Nanobody substitutions against a bacterial peptidase A2 domain

The target is a bacterial peptidase A2 domain-containing protein.

Target sequence: MQFIEHDGLIFIPITLGYNSKSYQVTDCILDTGSAGTIIDVDLIGFNPKIPGILKRLHGIGGHQDVVAQQVDFIKIENCRLENILVEFGDLKNSYGIKGILGTNLLRFMNFYLNFNQREIEFFFNE

Starting nanobody, numbered sequentially like the target: QVQLVESGGGLVQAGGSLRLSCAASGSLSNIFQMGWYRQAPGKQRELVAAILEGNIIMYADSVKGRFTLSRDNAKNTVYLQMNSLKPEDTAVYYCNVKIRDSYWGQGTQVTVSS

This is the structural model for those sequences.
């Protein structure tokens, strides 16, 4: 698939299934330096009745409060992940970043980055 | 160090159902992934469904809503319930367990007639 590179960040689209609705999240960065997957809470109809864990994430700019909830699915290209925890927080001041795909998700994937062609390829083959 | 026993393949008409079973035994500490791949003639072996660490379930998009993977933790057994089978699901289905190394079953043939 094609990725967008902006300010040295790699943006790829995902589909998020949450609370029986489907959301196309196009401004997600691929971030091997993040342990969790974070989605901007304003992109979805956040449902506080879904069981969740309040967390405080620490970063260079200070603290970020998130609520971790199990989502219905995350879909990347031709692969669907169920029973994944997603952290919902406020990303309004993150330069247009609407999601961060971290290693809790990426560790189960093989992918190849071609910066010359602006392409990422996901392999689920052995 | 790891033994896999597969069962449940066979011949079925389109629209039918099959349930595959894979029991793992041996040195099963720290299972990273357990599930099913398939290989049709002349094709690369592809993921069908797998249970990952943290009970994350991964499906190929081509089987969404038709196939369901489940696990019996007490028996180290995974089950693949295959519903609404299509001729394009015809393949040898392989059980796979990933610890540090990857372990494969012998494969079970699934044939879906039109």
């Amino acid at each position: 698939m094609q990725f967008i590179e902006h300010d040295g960040l790699i943006f790829i689209p995902i589909t998020l299934g949450y609370n029986s609705k489907s959301y196309q999240v196009t401004d997600c960065i691929l971030d091997t330096g993040s342990a969790g997957t974070i989605i901007d809470v304003d992109l979805i109809g956040f449902n506080p009745k879904i069981p969740g864990i309040l967390k405080r994430l620490h970063g260079i700019g200070g603290h970020q409060d998130v609520v971790a909830q199990q989502v219905d699915f995350i879909k990347i290209e031709n692969c669907r992940l169920e029973n994944i925890l997603v952290e919902f927080g406020d990303l309004k001041n993150s330069y247009g970043i609407k999601g961060i795909l971290g290693t809790n998700l990426l560790r189960f994937m093989n992918f190849y980055l071609n910066f010359n062609q602006r392409e990422i390829e996901f392999f689920f083959n052995e | 160090q790891v033994q896999l026993v597969e069962s449940g393949g066979g011949l079925v008409q389109a629209g039918g159902s099959l349930r595959l079973s894979c029991a793992a035994s041996g040195s099963l500490s720290n299972i990273f992934q357990m599930g099913w791949y398939r290989q049709a003639p002349g094709k690369q072996r592809e993921l069908v469904a797998a249970i990952l660490e943290g009970n994350i379930i991964m499906y190929a998009d081509s089987v969404k809503g038709r196939f369901t993977l489940s696990r019996d933790n007490a028996k180290n057994t995974v089950y693949l319930q295959m519903n609404s089978l299509k001729p394009e699901d015809t393949a040898v289905y392989y059980c796979n367990v990933k610890i540090r190394d990857s372990y494969w079953g012998q494969g079970t043939q699934v044939t879906v007639s039109s």

All structures and effects described here come from computer models and have not been checked in the lab.

The first variant changed the starting design, the initial template, by F32Y in CDR1. F32 had rested against R107 and F108 on a target helix. Computed binding went down sharply, and no reliable pose emerged. Tyrosine adds only a hydroxyl, so this spot may tolerate a polar ring tip poorly.

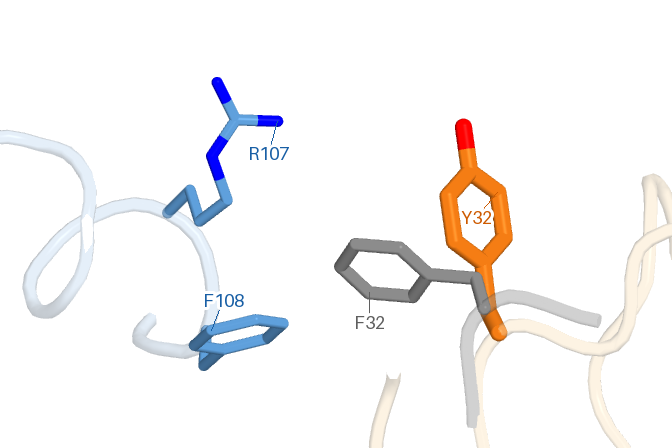
F32Y beside the target's R107 and F108, with the old side chain gray, the new one orange and target residues blue. The close-ups each come from a single predicted structure, whose polar contacts are dashed; the text follows the consensus of the predictions, so the two can differ.

D101S changed a CDR3 residue that had no consistent contact with the target. The variant scored below the template. Serine made no lasting contact either, so the interface offered no explanation.

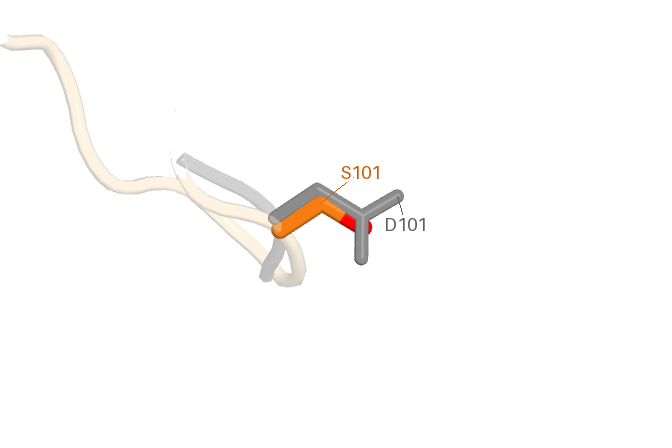
D101S, with no target residue near enough to draw.

I57L and M58K came together in CDR2. The backbone of I57 had paired with the target's E82, while M58 lay against its C79, L81 and F124. This variant was a much poorer predicted binder and could not be placed with confidence. A charge in that hydrophobic patch was the likelier problem, though the substitutions were not separated.

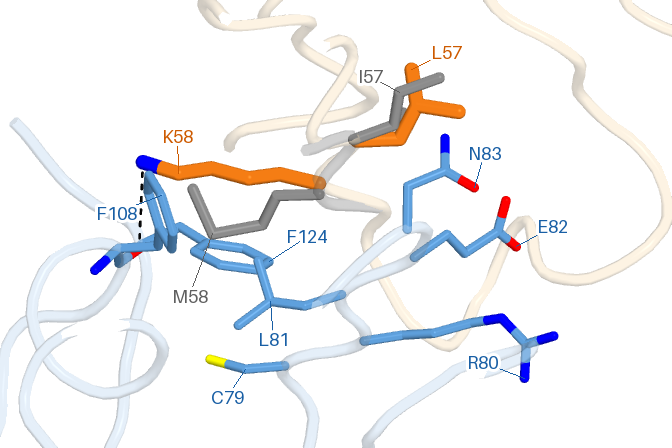
I57L and M58K near target residues C79, L81, E82 and F124.

N55D was paired with I57R, at CDR2 positions that made backbone hydrogen bonds to the target's N83 and E82, respectively. The variant was predicted to bind better and became the template. Both bonds survived, and R57 also leaned on E82. The nanobody's framework residues R45 and L47 gained backbone pairing with the target's E126 and F124, while M58 lost touch with F124. A longer side chain against E82 may have helped, but neither substitution could be credited alone.

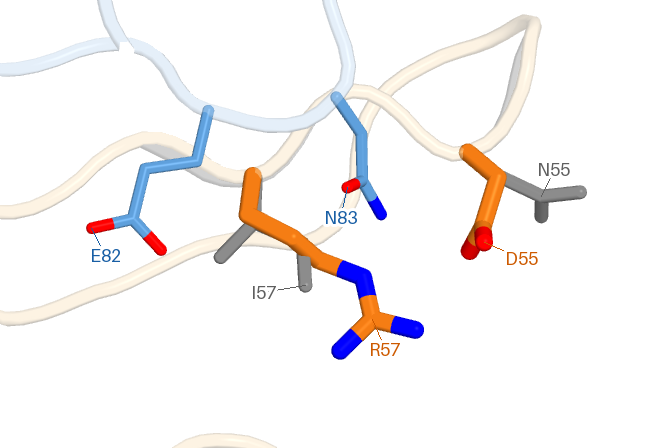
N55D and I57R with the target's E82 and N83.

I56S replaced a CDR2 side chain nestled among the target's L81, I84 and F108. Computed binding went down. Serine hydrogen-bonded to the backbone of the target's N83, but the hydrophobic contacts disappeared, as did the neighboring D55's backbone bond to N83. The new polar contact apparently could not make up for an emptied pocket.

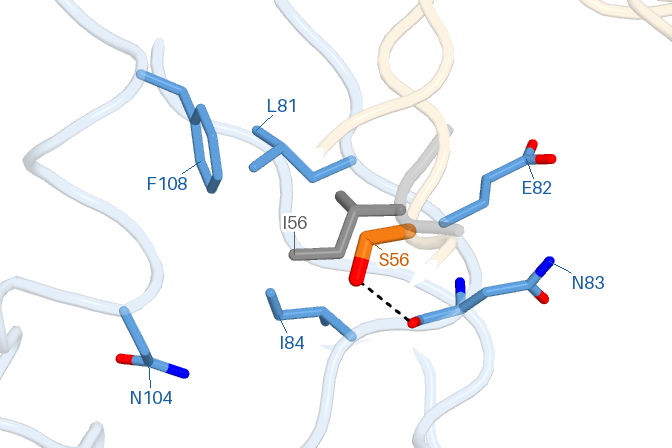
I56S among target residues L81, N83, I84 and F108.

F32M and E53W both faced the target's R107 and F108. F32 had touched both, and E53 in CDR2 had formed a salt bridge with R107 while lying against F108. The pair was predicted to destabilize the complex severely, leaving no trustworthy pose. Losing the ring, the charge or both could have been responsible.

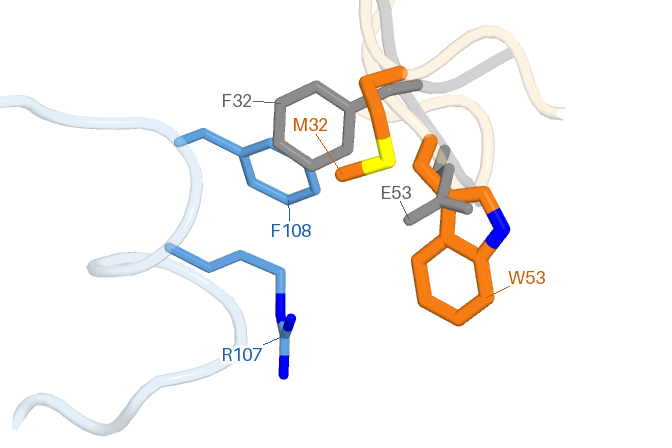
F32M and E53W by the target's R107 and F108.

Y59M altered a CDR2 residue that paired with the backbone of the target's R80 and rested on E82. It was a poorer predicted binder. Methionine kept the backbone bond but not the E82 contact, and the nanobody's F32 left the helix, despite some new contacts at the target's C-terminus. The broad tyrosine ring may have helped hold the nanobody in position.

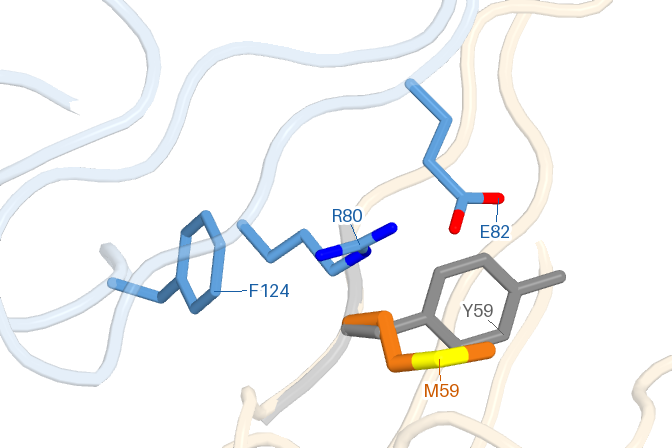
Y59M with target residues R80, E82 and F124.

Q33K changed a CDR1 residue with no persistent target contact. The variant scored above the template and replaced it. Lysine only grazed E126, the target's last residue. The nanobody's Y37 gained contact with the target's N125, while Q44 and R45 lost hydrogen bonds to N125 and E126. Attraction to the acidic chain end was a plausible reason, though the direct contact was faint.

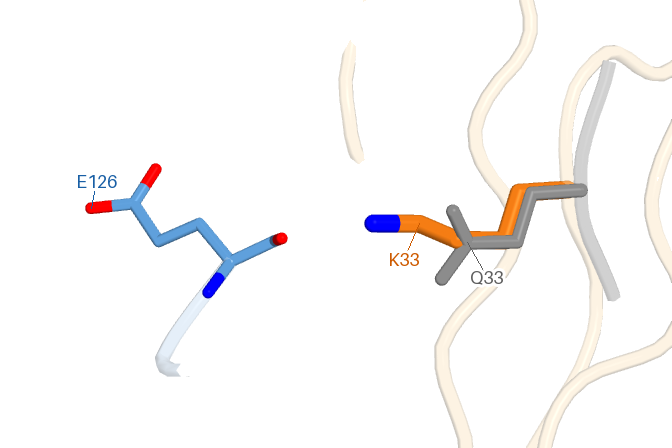
Q33K near the target's E126.

R57L replaced the arginine that paired with the backbone of the target's E82 and leaned on that residue. Computed binding went up, and this variant became the template. Leucine preserved both interactions, while the nanobody's D55 lost a hydrogen bond to N83 but kept its backbone one. The contacts did not explain the gain, but a positive charge seemed unnecessary here. Leucine's acceptance also pointed to M58K as the trouble in the earlier pair, albeit on a different template.

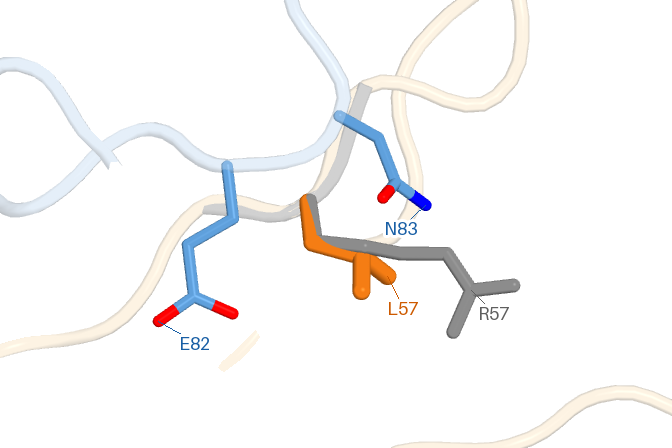
R57L alongside the target's E82 and N83.

E53I replaced the glutamate that bridged to the target's R107 and touched F108. The variant was predicted to bind far worse. Isoleucine still reached F108, but the salt bridge was gone and the nanobody's F32 lost R107. Its K33 and Y37 also lost the hydrogen bonds they made in this template to the backbone of the target's E126. Hydrophobic contact alone seemed insufficient at position 53.

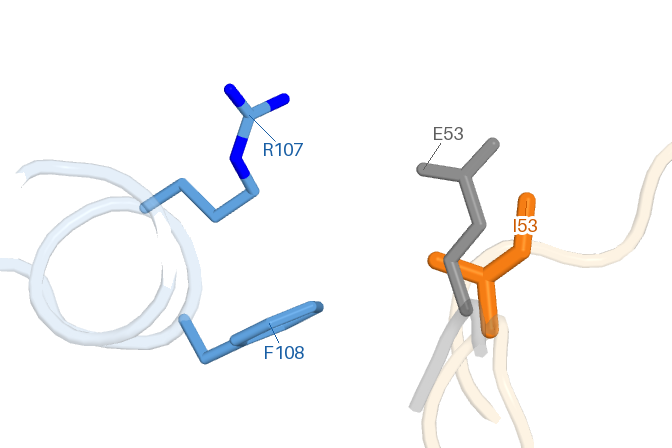
E53I facing the target's R107 and F108.

I56P changed the isoleucine that now sat against the target's I84 and F108. It scored far below the template. Proline retained only I84, although the nanobody's M58 picked up F108. D55 lost its backbone bond to the target's N83, and L47 its pairing with F124. Proline's constrained backbone probably distorted CDR2 while filling the pocket less well.

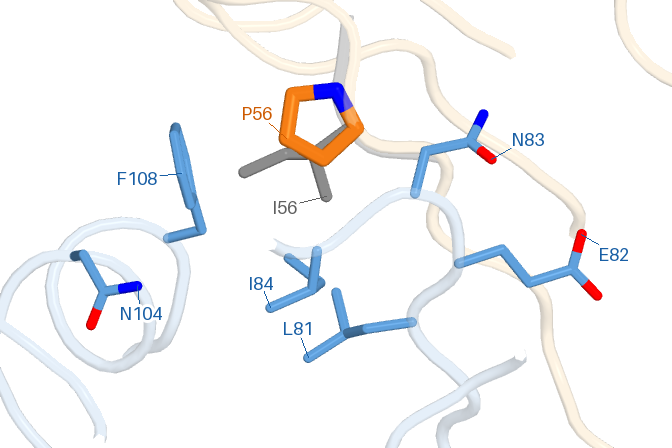
I56P near target residues L81, N83, I84 and F108.

D55H was next, at the residue with a backbone hydrogen bond to the target's N83. Computed binding dropped steeply. That bond remained, but the nanobody's F32 lost contact with R107, and K33 and R45 lost hydrogen bonds to the target's C-terminal backbone. The bulkier ring may have shifted the loop and, with it, the pose.

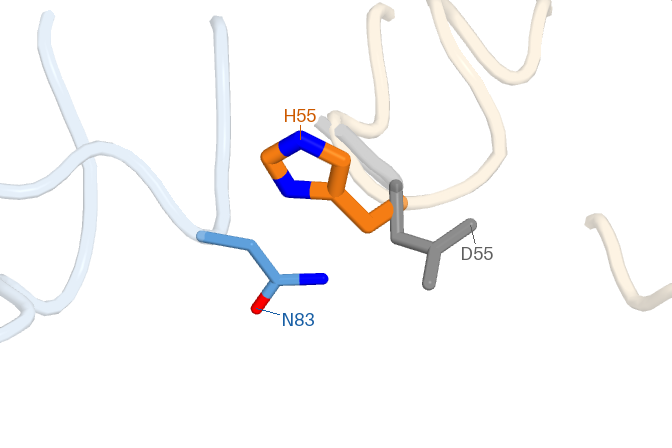
D55H next to the target's N83.

K33Q, a return to the original glutamine, was combined with D55G. K33 had bonded to the backbone of the target's E126, and D55 to N83. This was a poorer predicted binder. Glycine kept the N83 bond, but Q33 made no stable contact, and the nanobody's Y37 and R45 lost hydrogen bonds to the target's tail. That fit the earlier benefit of lysine, leaving glycine's share unclear.

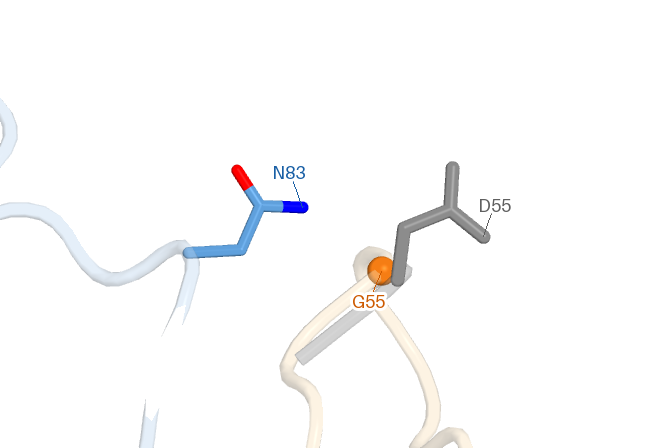
D55G next to the target's N83.

L52E altered a CDR2 leucine lying against the target's F108. It was predicted to destabilize the complex greatly, and the model found no convincing pose. Burying a carboxylate against an aromatic ring would likely cost hydration with little in return.

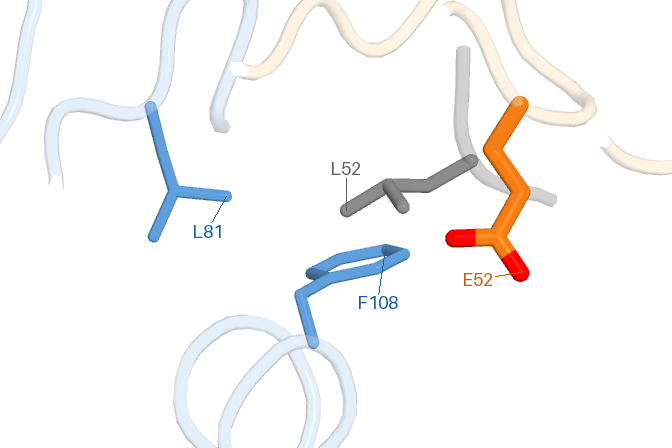
L52E with the target's L81 and F108.

E53D and I56V each shortened a side chain by one carbon. E53 had engaged the target's R107 and F108, and I56 its I84 and F108. The variant was predicted to bind much worse. Valine kept its contacts and aspartate kept the salt bridge, but D53 no longer reached F108 and the nanobody's F32 lost R107. Glutamate's length may matter as well as its charge, though valine could have contributed.

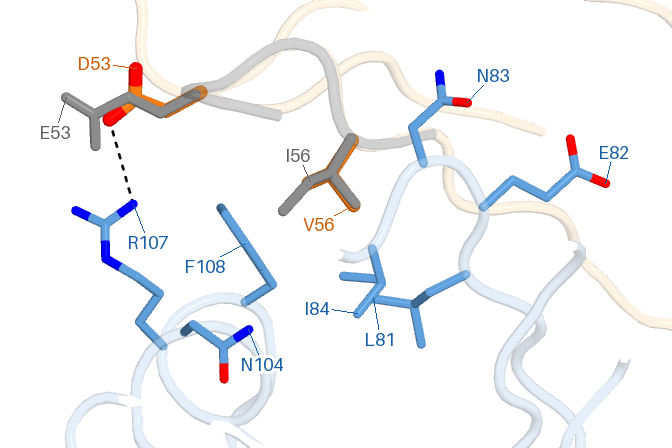
E53D and I56V among target residues I84, R107 and F108.

E53Y put a ring in place of the same glutamate, the partner of the target's R107 and F108. It scored well below the template, without a dependable pose. Possible aromatic stacking apparently could not replace the salt bridge, in line with the isoleucine result.

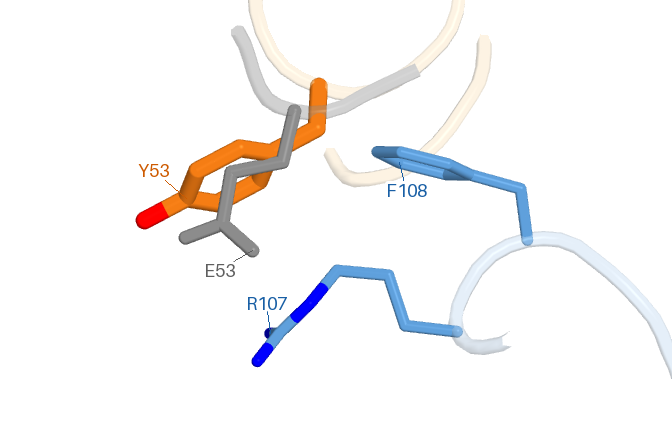
E53Y by the target's R107 and F108.

F32W enlarged the ring resting on the target's R107 and F108. Computed binding went down. Tryptophan kept both contacts, so these did not explain the loss. The site seemed able to hold a larger ring, but to suit the compact, wholly nonpolar phenylalanine better.

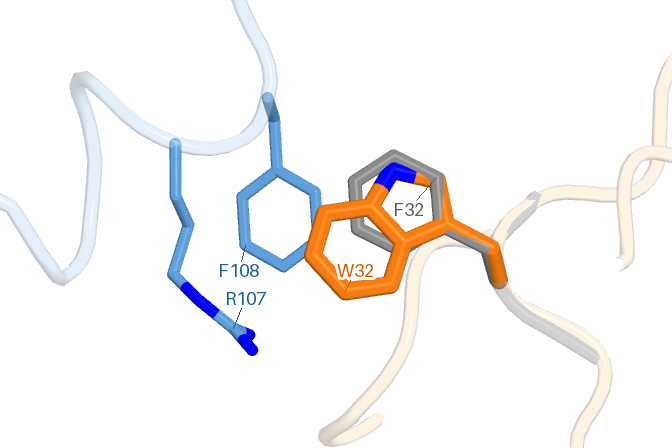
F32W against the target's R107 and F108.

F32D and M58D introduced acids where F32 had touched the target's R107 and F108, and M58 its C79 and L81. The variant was a far poorer predicted binder, with no credible pose. Even with R107 nearby, exchanging hydrophobic contacts for charges was probably costly, though the individual effects were unknown.

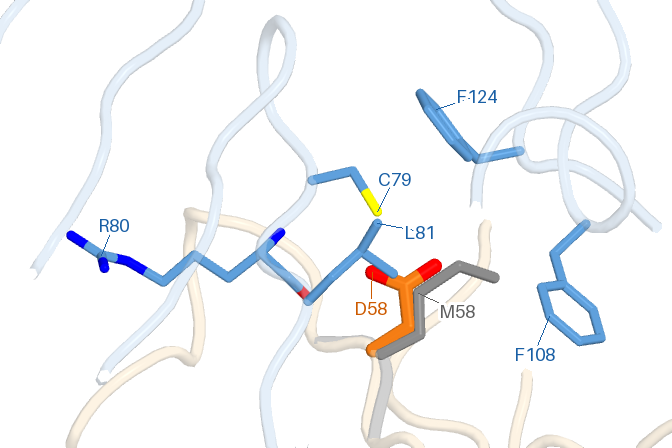
M58D, with the variant overlaid on the template's pose, near target residues C79, L81, F108 and F124.

F32V came with L57F. F32 had lain on the target's R107 and F108, while L57 paired with and rested on E82. The variant scored far below the template. Valine had no lasting target contact, F57 kept only the backbone pairing, and several hydrogen bonds to the target's tail vanished. Valine was probably too short to reach the helix, but either substitution could have driven the loss.

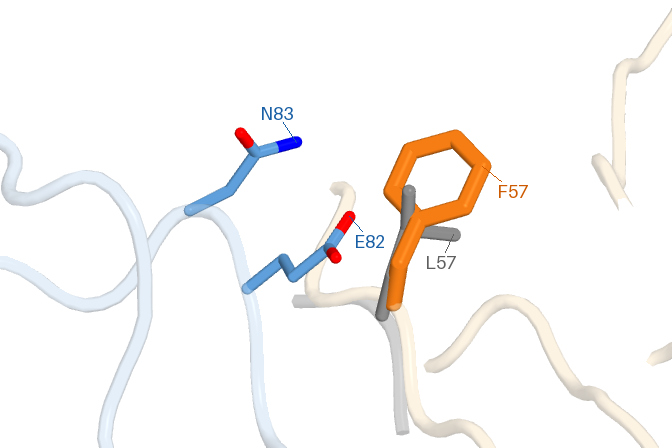
L57F beside the target's E82 and N83.

The best design overall carried Q33K, N55D and I57L, the last reached by way of arginine. It was predicted to bind far better than the starting nanobody, with a confidently modelled interface.

Final sequence: QVQLVESGGGLVQAGGSLRLSCAASGSLSNIFKMGWYRQAPGKQRELVAAILEGDILMYADSVKGRFTLSRDNAKNTVYLQMNSLKPEDTAVYYCNVKIRDSYWGQGTQVTVSS

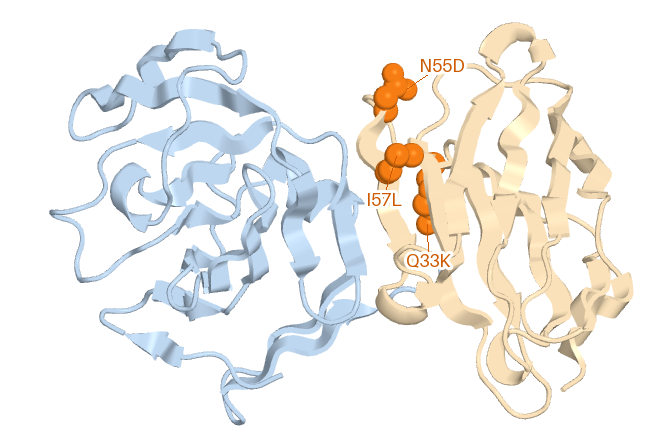
The final complex, with the target pale blue, the nanobody pale orange and side chains that differ from the start as orange spheres.

The predictions favored a binder that paired its CDR2 backbone with the target's R80 to N83 stretch and covered the adjacent hydrophobic patch. On the nanobody, that meant leucine at 52 and isoleucine at 56 against the target's F108, and methionine at 58 against C79 and L81. Leucine at 57 and tyrosine at 59 rested on the target's E82, with a small polar residue, here aspartate, at 55. The target's R107 and F108 were best served by phenylalanine at 32 and glutamate at 53.

At the edges, the models favored lysine at 33 near the target's E126. The nanobody's Y37, R45 and L47 held the target's tail, and D61 formed salt bridges with its K75 and R80, though none of these four was varied. The predictions argued against charged or small polar residues in the hydrophobic patch, proline at 56, histidine at 55, and any of the tested replacements for F32 or E53.